Editing a minibinder against a bacterial SCO protein

The target is an SCO family protein from Pseudomonadaceae, or possibly one domain of it. The binding site spans several strands, the helices and loops beside them, and part of the N-terminal region.

Target sequence: MNTRRNLIGSLGAGLFGLAALGAMGASTERQPMARSGNARFPNPTLFTHQGRKVQFYEELIRGKVVVLNMMYASCGRNCPTATANLRKVQQMLGERVGREVFMYSITLQPELDQPRHLQEYVDKFHIGPGWEYLTGDPQDILDLRYALGFYDVDPLVDGNQLTHTGMVRIGYEPIGRWTMAPALTDPEHILSAINHVDPRVELTGWGMQPQES

Starting minibinder, 69 residues: MKLFIVLTKNGNIFSYKKYRVSEEKASEILEFLKKEYPDSIVESDDKFLWLIDEDGNELRVFVLPDEDQ

Structure prediction before any mutation:
Amino acid sequence: MNTRRNLIGSLGAGLFGLAALGAMGASTERQPMARSGNARFPNPTLFTHQGRKVQFYEELIRGKVVVLNMMYASCGRNCPTATANLRKVQQMLGERVGREVFMYSITLQPELDQPRHLQEYVDKFHIGPGWEYLTGDPQDILDLRYALGFYDVDPLVDGNQLTHTGMVRIGYEPIGRWTMAPALTDPEHILSAINHVDPRVELTGWGMQPQES
Amino acid sequence: MKLFIVLTKNGNIFSYKKYRVSEEKASEILEFLKKEYPDSIVESDDKFLWLIDEDGNELRVFVLPDEDQ
């Protein structure tokens, strides 16, 4: 029997589980909806941590499997922890990073985070090749934040830069297949999202070196 | 307490919500969902569940340490 239940708008079993979550101690934080589909990413000029000028869409996104997050160098505990977790993802991807999968971190504070400051961050966390840190014009960065889905409809939440550091956006541009994951979830879960968006990976569940897992 | 993140994708649009729940409650919800949607499971473990139906709609659940720890 095909017991596929319509997940659209209902979360049928999820509503039961979420009702149980609504008991004492649960809290809800509404987050913005993000688009799957390659509808109109902005193409601003950005600068890598090495000072290289790049076009965001044309050089970093088009034709690529990408993993994107936002951070700022002076961010306290949340950004270093997310960086360390994504560093594990980078290590697990191995040689795929910089060839098949590309990682990008965009500063939320471009006025303070110039290429040299991002380079210091990269050095501090031992970031490997295939993962670029990006700065640029403040208005361009703000537009990207919204276009990439790093925003909240509540102005108080949206105005807090820390709230935009907790998620990664993962996608494969040629077919408009996009998703997100928490930056602090187990690295294997991020790898699964990466492999899911990349149709060139055979359906085996887990990411690099897919084996029965 | 754990941070329980539920990500949904309906068509080309996705969103997520965060909840603070006990570890026991998080396990109960994960086990319930696994039993309700056995044919949609792409991947699961004790802190994660990923469901996809044939139309491409998704439900992902992540169980994380509480942010305020």
């Amino acid at each position: 029997m095909n017991t596929r239940r319509n997940l659209i708008g209902s979360l049928g079993a999820g509503l039961f589980g979420l009702a149980a979550l609504g008991a004492m101690g649960a809290s809800t934080e509404r987050q913005p909806m993000a688009r799957s589909g390659n509808a109109r990413f902005p193409n601003p000029t950005l600068f890598t941590h090495q000072g290289r000028k790049v076009q965001f869409y044309e050089e970093l996104i088009r034709g690529k499997v990408v993993v994107l997050n936002m951070m700022y160098a002076s961010c306290g505990r949340n950004c270093p922890t997310a960086t360390a977790n994504l560093r594990k993802v980078q290590q697990m991807l191995g040689e795929r990073v910089g060839r098949e999968v590309f990682m990008y971190s965009i500063t939320l504070q471009p006025e303070l985070d110039q290429p040299r400051h991002l380079q210091e961050y990269v050095d501090k966390f031992h970031i490997g090749p295939g993962w670029e840190y990006l700065t640029g014009d403040p208005q361009d960065i703000l537009d990207l934040r919204y276009a990439l889905g790093f925003y909240d409809v509540d102005p108080l939440v949206d105005g807090n830069q820390l709230t935009h550091t907790g998620m990664v956006r993962i996608g494969y541009e040629p077919i408009g297949r996009w998703t997100m994951a928490p930056a602090l979830t187990d690295p294997e879960h991020i790898l699964s999202a990466i492999n899911h968006v990349d149709p060139r990976v055979e359906l085996t569940g887990w990411g690099m070196q897919p084996q029965e897992s | 307490m754990k941070l329980f993140i539920v990500l949904t994708k309906n068509g080309n649009i996705f969103s997520y919500k965060k909840y603070r729940v006990s570890e026991e409650k998080a396990s109960e919800i994960l086990e319930f969902l696994k039993k309700e949607y056995p044919d949609s499971i792409v991947e699961s473990d004790d802190k994660f569940l990923w469901l996809i139906d044939e139309d491409g709609n998704e439900l992902r659940v992540f169980v994380l340490p509480d942010e305020d720890q």

All structures and effects on binding here come from computation, and none has been measured. Each mutant is made from and compared with the reference, meaning the best design so far, and its edits carry forward only if computed binding goes up. Edited residues always belong to the binder.

1. What happens with N12I in a loop and F62I in strand 5? Computed binding goes down sharply. N12 has a backbone hydrogen bond to target S36, and F62 rests against target A181, P182 and T185. The mutant cannot be placed reliably, so its contacts are unknown. Isoleucine may cover that patch less well than a ring, but either edit could be responsible.

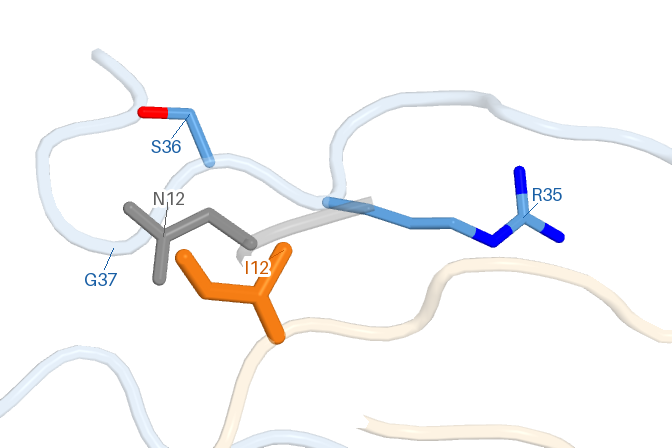
N12I beside target R35, S36 and G37, with the old side chain gray, the new one orange and target residues blue. Each close-up shows one of several predicted models, with close polar atoms joined by dashes; the discussion ignores those that don't recur across predictions.

2. How does the binder respond to D45Y in strand 3 and R60E in strand 5? There is a large drop in computed binding. D45 hydrogen-bonds to target H189, despite the like charge of target D186 nearby, and R60 bonds to target T179 and the M180 backbone. Added bulk or reversed charge could disrupt these bonds, but the mutant's placement is too uncertain to tell.

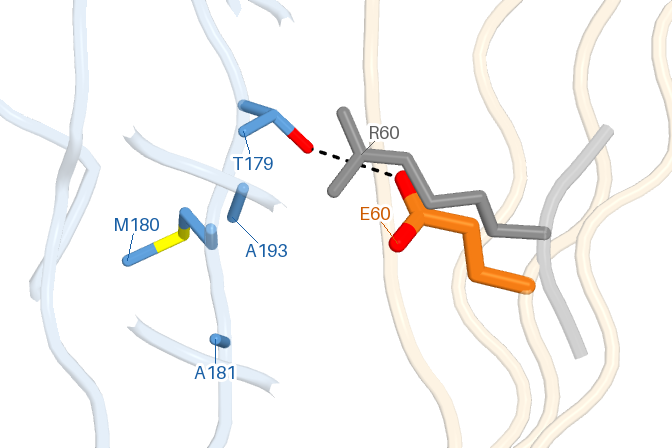
R60E with target T179, M180, A181 and A193.

3. What about F32Q in helix 1 with F48S in strand 4? Computed binding stays about level. Position 32 has no lasting hold on the target in either form. Serine keeps the contact F48 makes with target H189 and adds a hydrogen bond, perhaps offsetting losses elsewhere, including binder F14's backbone bond to target A34.

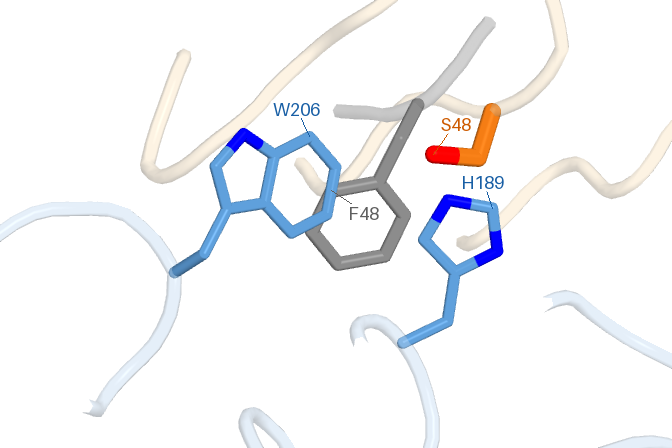
F48S with target H189 and W206.

4. What do L59Q and R60Y, neighbors in strand 5, do together? They bring computed binding down. Position 59 leaves target L11 and hydrogen-bonds to the backbone of target L15 and F16. Tyrosine gives up arginine's hydrogen bonds and only grazes target T179. The binder also moves, parting its W50 from target S192, so the cost cannot be assigned to one edit.

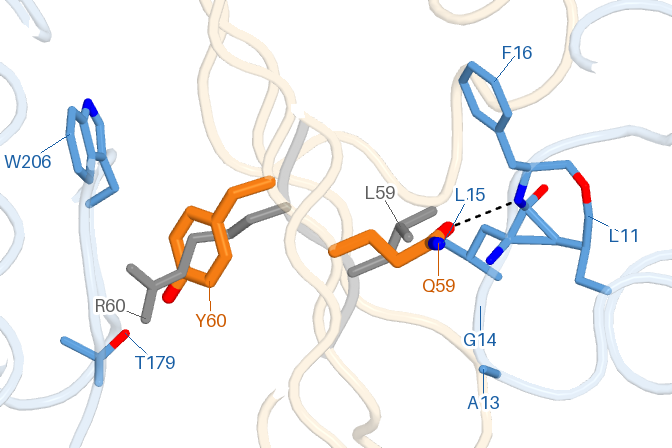
L59Q and R60Y among target L11, G14, L15, F16 and T179.

5. What if E43L and D45H replace two acids in strand 3? Computed binding falls steeply. The hydrogen bonds from E43 to target S192 and from D45 to target H189 disappear, as does binder K47's salt bridge with target D186. Leucine finds no regular partner and histidine only brushes target H189, suggesting that little replaces the lost polar contacts.

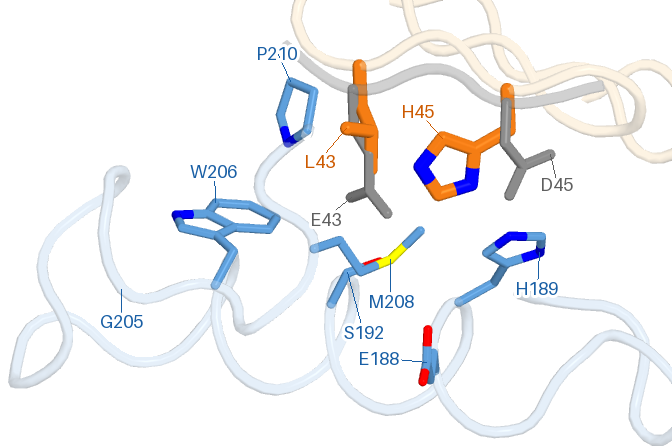
E43L and D45H near target E188, H189, S192 and W206.

6. Where do F14T and R20K, both in strand 2, leave the design? Computed binding is about unchanged. F14 lies against target A34, R35 and W178 through M180, whereas threonine merely skims target M33. Position 20 stays peripheral. Strand 1 settles differently, bringing binder F4, V6 and T8 onto target P182, M180 and T179, which may compensate for the missing ring.

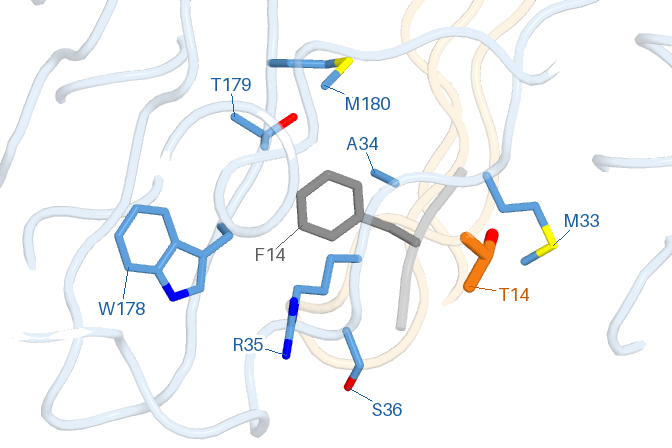
F14T with target M33, A34, R35, W178 and M180.

7. What comes of F4A in strand 1 and F48K in strand 4? Computed binding goes down. Lysine still meets target H189, and position 4, previously free, reaches target P182. As the binder moves, its I5 and L7 lose target P182 and M180. A similar rearrangement is tolerated in mutant 6, so it does not explain the decline by itself.

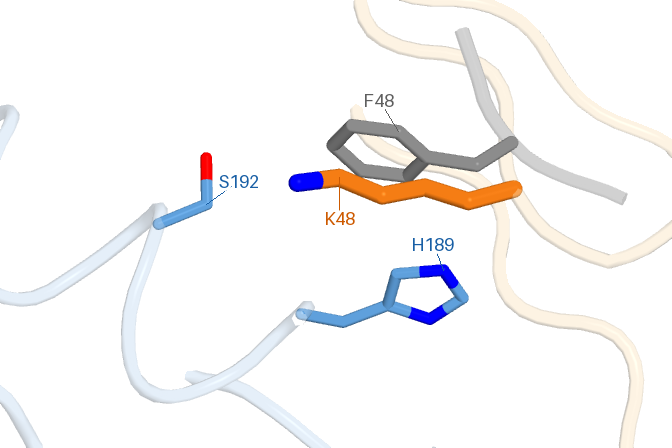
F48K beside target H189 and S192.

8. How do Y16L in strand 2 and L33Y in helix 1 fare? The pair lowers computed binding. Leucine keeps Y16's contact with target M167 but loses target Q31, while the new Y33 reaches target G17. Binder F14 also loses target W178 and its bond to target A34. The smaller side chain at 16 may support strand 2 less well.

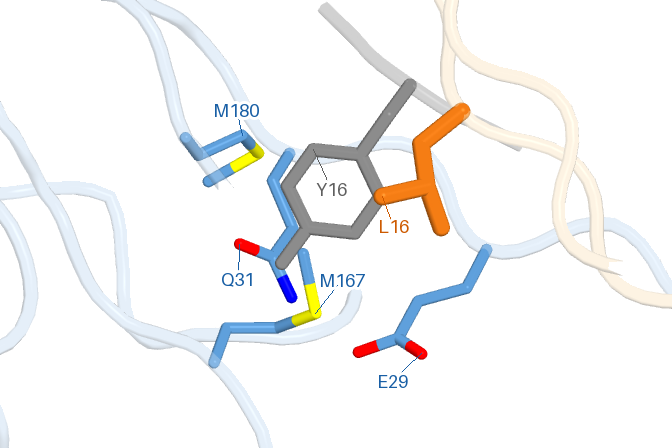
Y16L with target E29, Q31, M167 and M180.

9. What follows from R20K in strand 2 and L59M in strand 5? Computed binding hardly moves. Both edits preserve side-chain character, although position 20 loses its faint contact with target G25 and S27, and position 59 leaves target L11. Binder R60 gains target A193. The lost contacts appear dispensable in this setting.

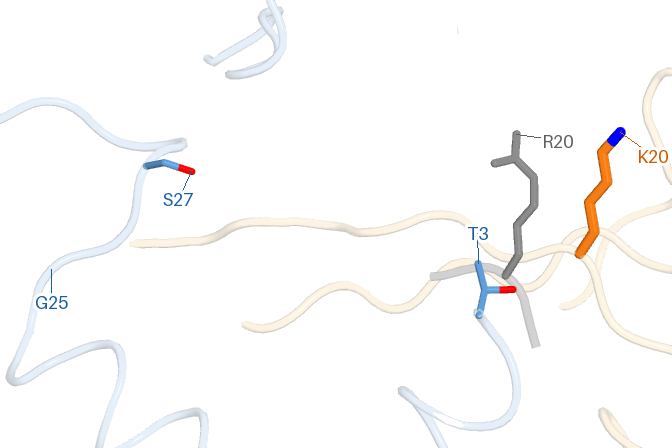
R20K near target T3, G25 and S27.

10. What happens with N12D in a loop and F62W in strand 5? Computed binding goes up, and this mutant becomes the reference. Tryptophan keeps phenylalanine's contacts with target A181, P182 and T185, extends to target H189 and hydrogen-bonds to target T185. Aspartate loses the backbone bond to target S36, while binder Y16 gains target M180. The larger ring, with its hydrogen-bond donor, plausibly suits this partly polar patch, though neither edit is tested alone.

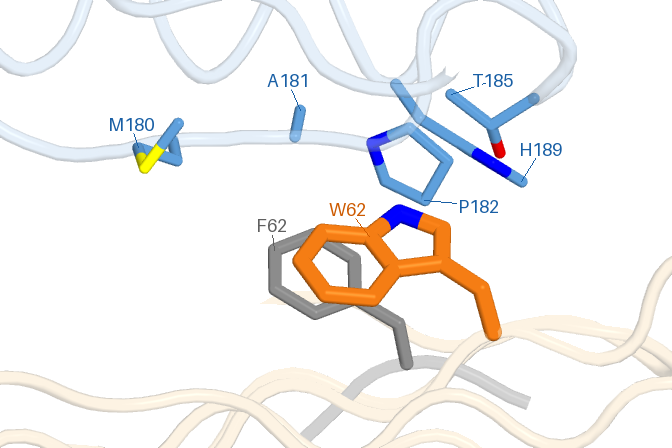
F62W with target M180, A181, P182, T185 and H189.

11. What do L7F in strand 1 and Q69L at the C-terminus bring? Computed binding declines. Phenylalanine retains L7's contact with target M180 and adds target T179, while the previously free position 69 brushes target N78 and L162. Binder S15 loses target M33. The ring may fit less comfortably, but the contacts offer no clear explanation.

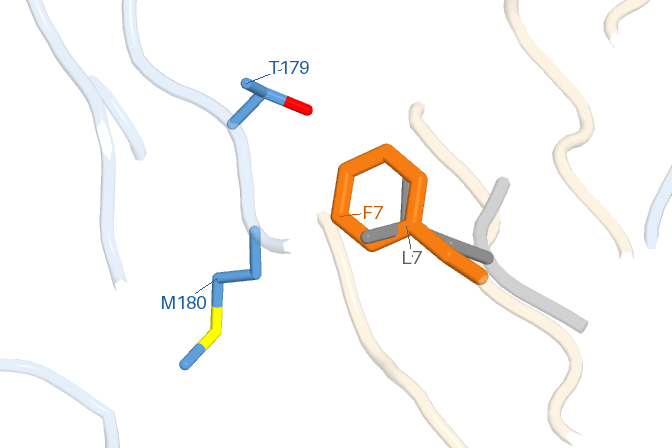
L7F beside target T179 and M180.

12. And D39V in a loop, paired with Q69K at the chain's end? Computed binding goes down a long way. Valine makes a new contact with target I8, while position 69 stays unengaged. The binder repositions, and its S15 loses target M33 while its K25 and I29 lose target A23. A new hydrophobic contact might draw it into a poorer arrangement.

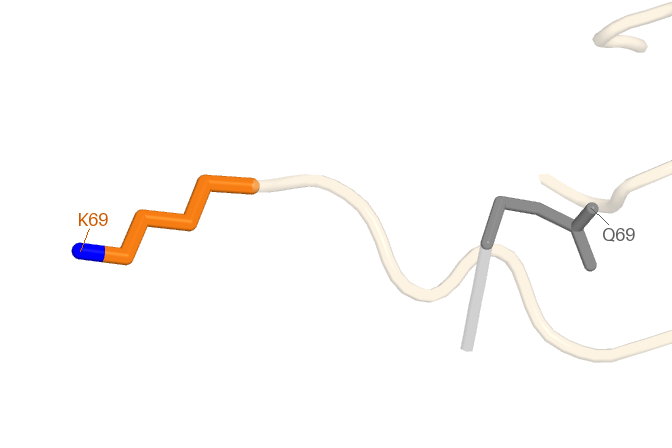
Q69K, with the old binder overlaid on the new pose and no target residue near enough to draw.

13. How about K2V in strand 1 and D68N in the tail? Computed binding holds roughly steady. Neither residue at position 2 engages the target, and asparagine loses D68's faint contact with target R77. Binder F4 and I29 also slip off target M24, with no evident net cost.

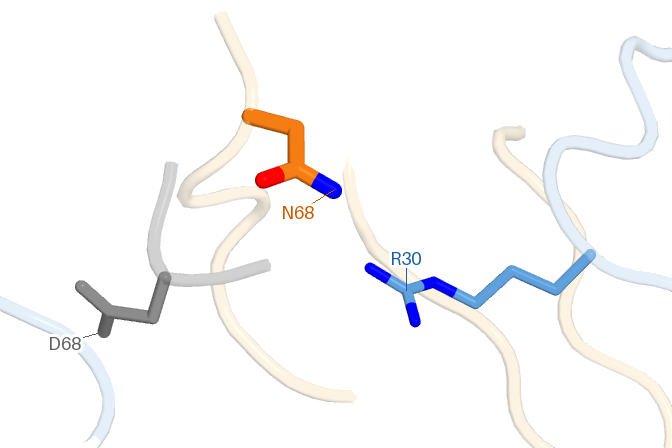
D68N near target R30, with the old binder overlaid on the new pose.

14. What is the effect of Y19W in strand 2 and E43R in strand 3? There is little change in computed binding. Tryptophan keeps target M24 and trades target L21 for A23. Arginine loses E43's hydrogen bond to target S192 and lightly meets target E188 and H189. That bond therefore seems replaceable, at least when strand 1 also rearranges, as it does here.

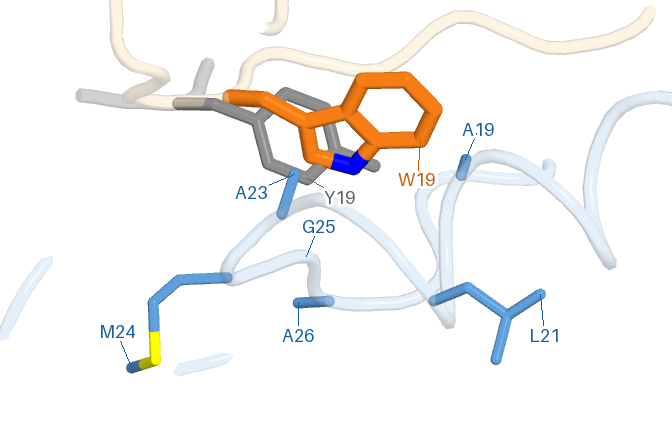
Y19W among target L21, A23 and M24.

15. What if L7N in strand 1 and I13T in strand 2 make both positions polar? Computed binding drops sharply. L7's contact with target M180 gives way to a glancing one with target T179, and position 13 loses its light touch on target A34 through S36. Binder Y16 also leaves target M180. Loss of hydrophobic cover over this methionine is a plausible cause.

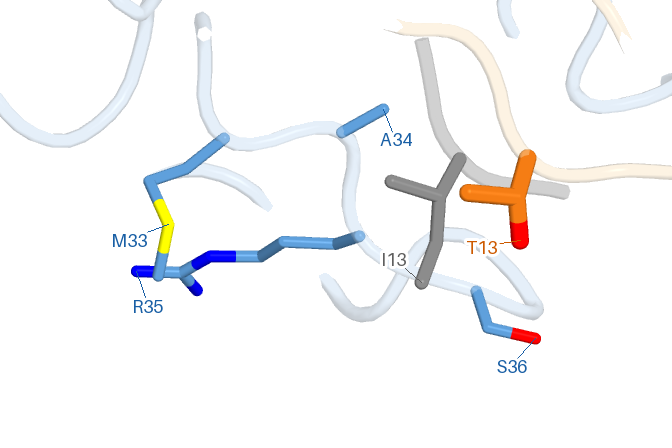
I13T beside target M33, A34, R35 and S36.

16. How does Y16L in strand 2 do alongside Y37W in a loop? Computed binding goes down. Leucine keeps target M167 but exchanges target M180 for Q31, and position 37 moves from target F16 and A19 to L7 and S10. Both mutants containing Y16L lose ground, hinting that tyrosine fits better here, although each carries another edit.

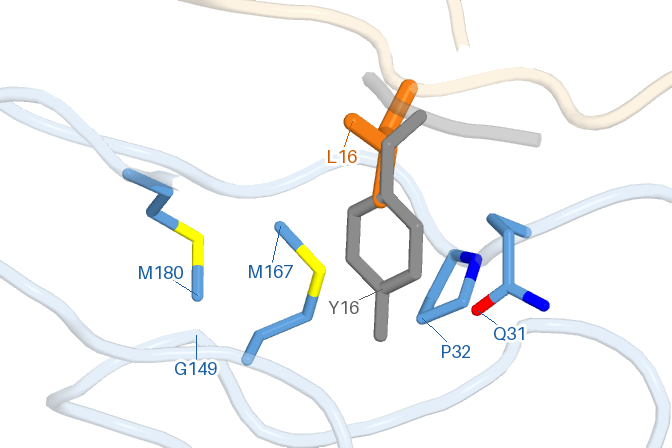
Y16L with target Q31, M167 and M180.

17. What results from F48I and L51E, both in strand 4? Computed binding falls heavily. Isoleucine loses F48's contact with target H189, and position 51 moves from target F16 to L7 and I8 as the binder adopts a different orientation. A charge among such hydrophobic partners may be costly, and the loss at target H189 may also contribute.

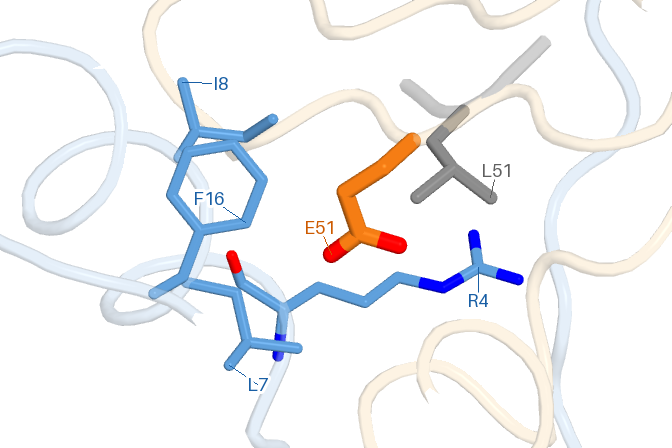
L51E with target R4, L7, I8 and F16.

18. What about F48Y in strand 4 with R60I in strand 5? Computed binding goes up, making this mutant the reference. Tyrosine keeps an aromatic ring against target H189. Isoleucine gives up R60's hydrogen bond to target T179 and finds no lasting partner. Its branched side chain generally suits a strand, but the contacts do not explain the gain, and neither edit can be credited alone.

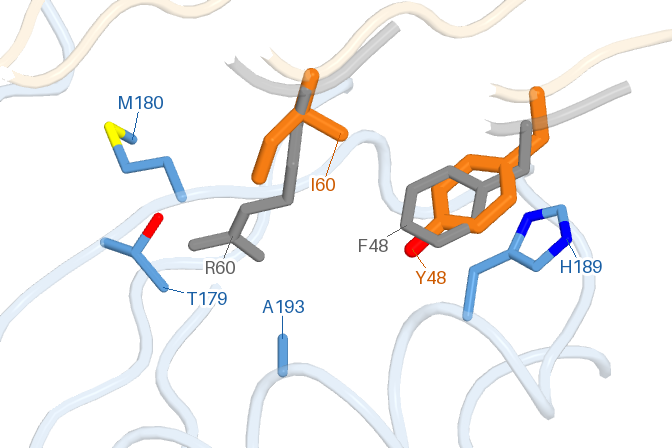
R60I and F48Y with target T179, M180, H189 and A193.

The best design overall is mutant 18, which carries N12D, F48Y, R60I and F62W. Its computed binding is above that of the start, and its interface is predicted with confidence.

Final sequence: MKLFIVLTKNGDIFSYKKYRVSEEKASEILEFLKKEYPDSIVESDDKYLWLIDEDGNELIVWVLPDEDQ

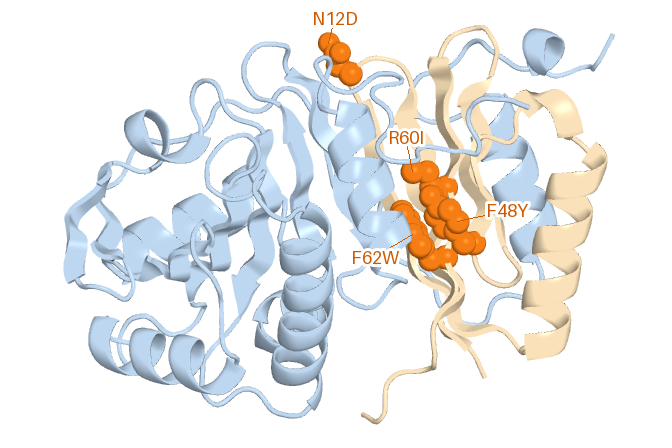
The whole final complex, with the target pale blue, the binder pale orange and side chains that differ from the start as orange spheres.

What does this target want from a binder? The predictions favor hydrophobic cover over target M167, M180, A181 and P182, supplied by binder I5, L7, Y16, W62 and L64. Among the residues tried, they lean toward leucine at 7, tyrosine at 16 and tryptophan at 62. Binder F14 also covers a broad patch, although the interface can rearrange without its ring.

Along the target helix bearing H189, S192 and H196, the predictions favor a mix of rings and hydrogen-bonding groups. Binder D45 and Y48 face target H189, and binder W50 lies against target S192 and H196. Binder E43 seems more negotiable. Elsewhere, the best design has aspartate in the loop at 12 and needs no arginine at 60.

Because the edits all come in pairs, these preferences are inferences. With that limit, the predictions argue against replacing binder D45, shrinking the rings at 16 or 62, making position 7 polar or bulkier, placing a charge at 51, or putting hydrophobic side chains at loop positions 12 and 39.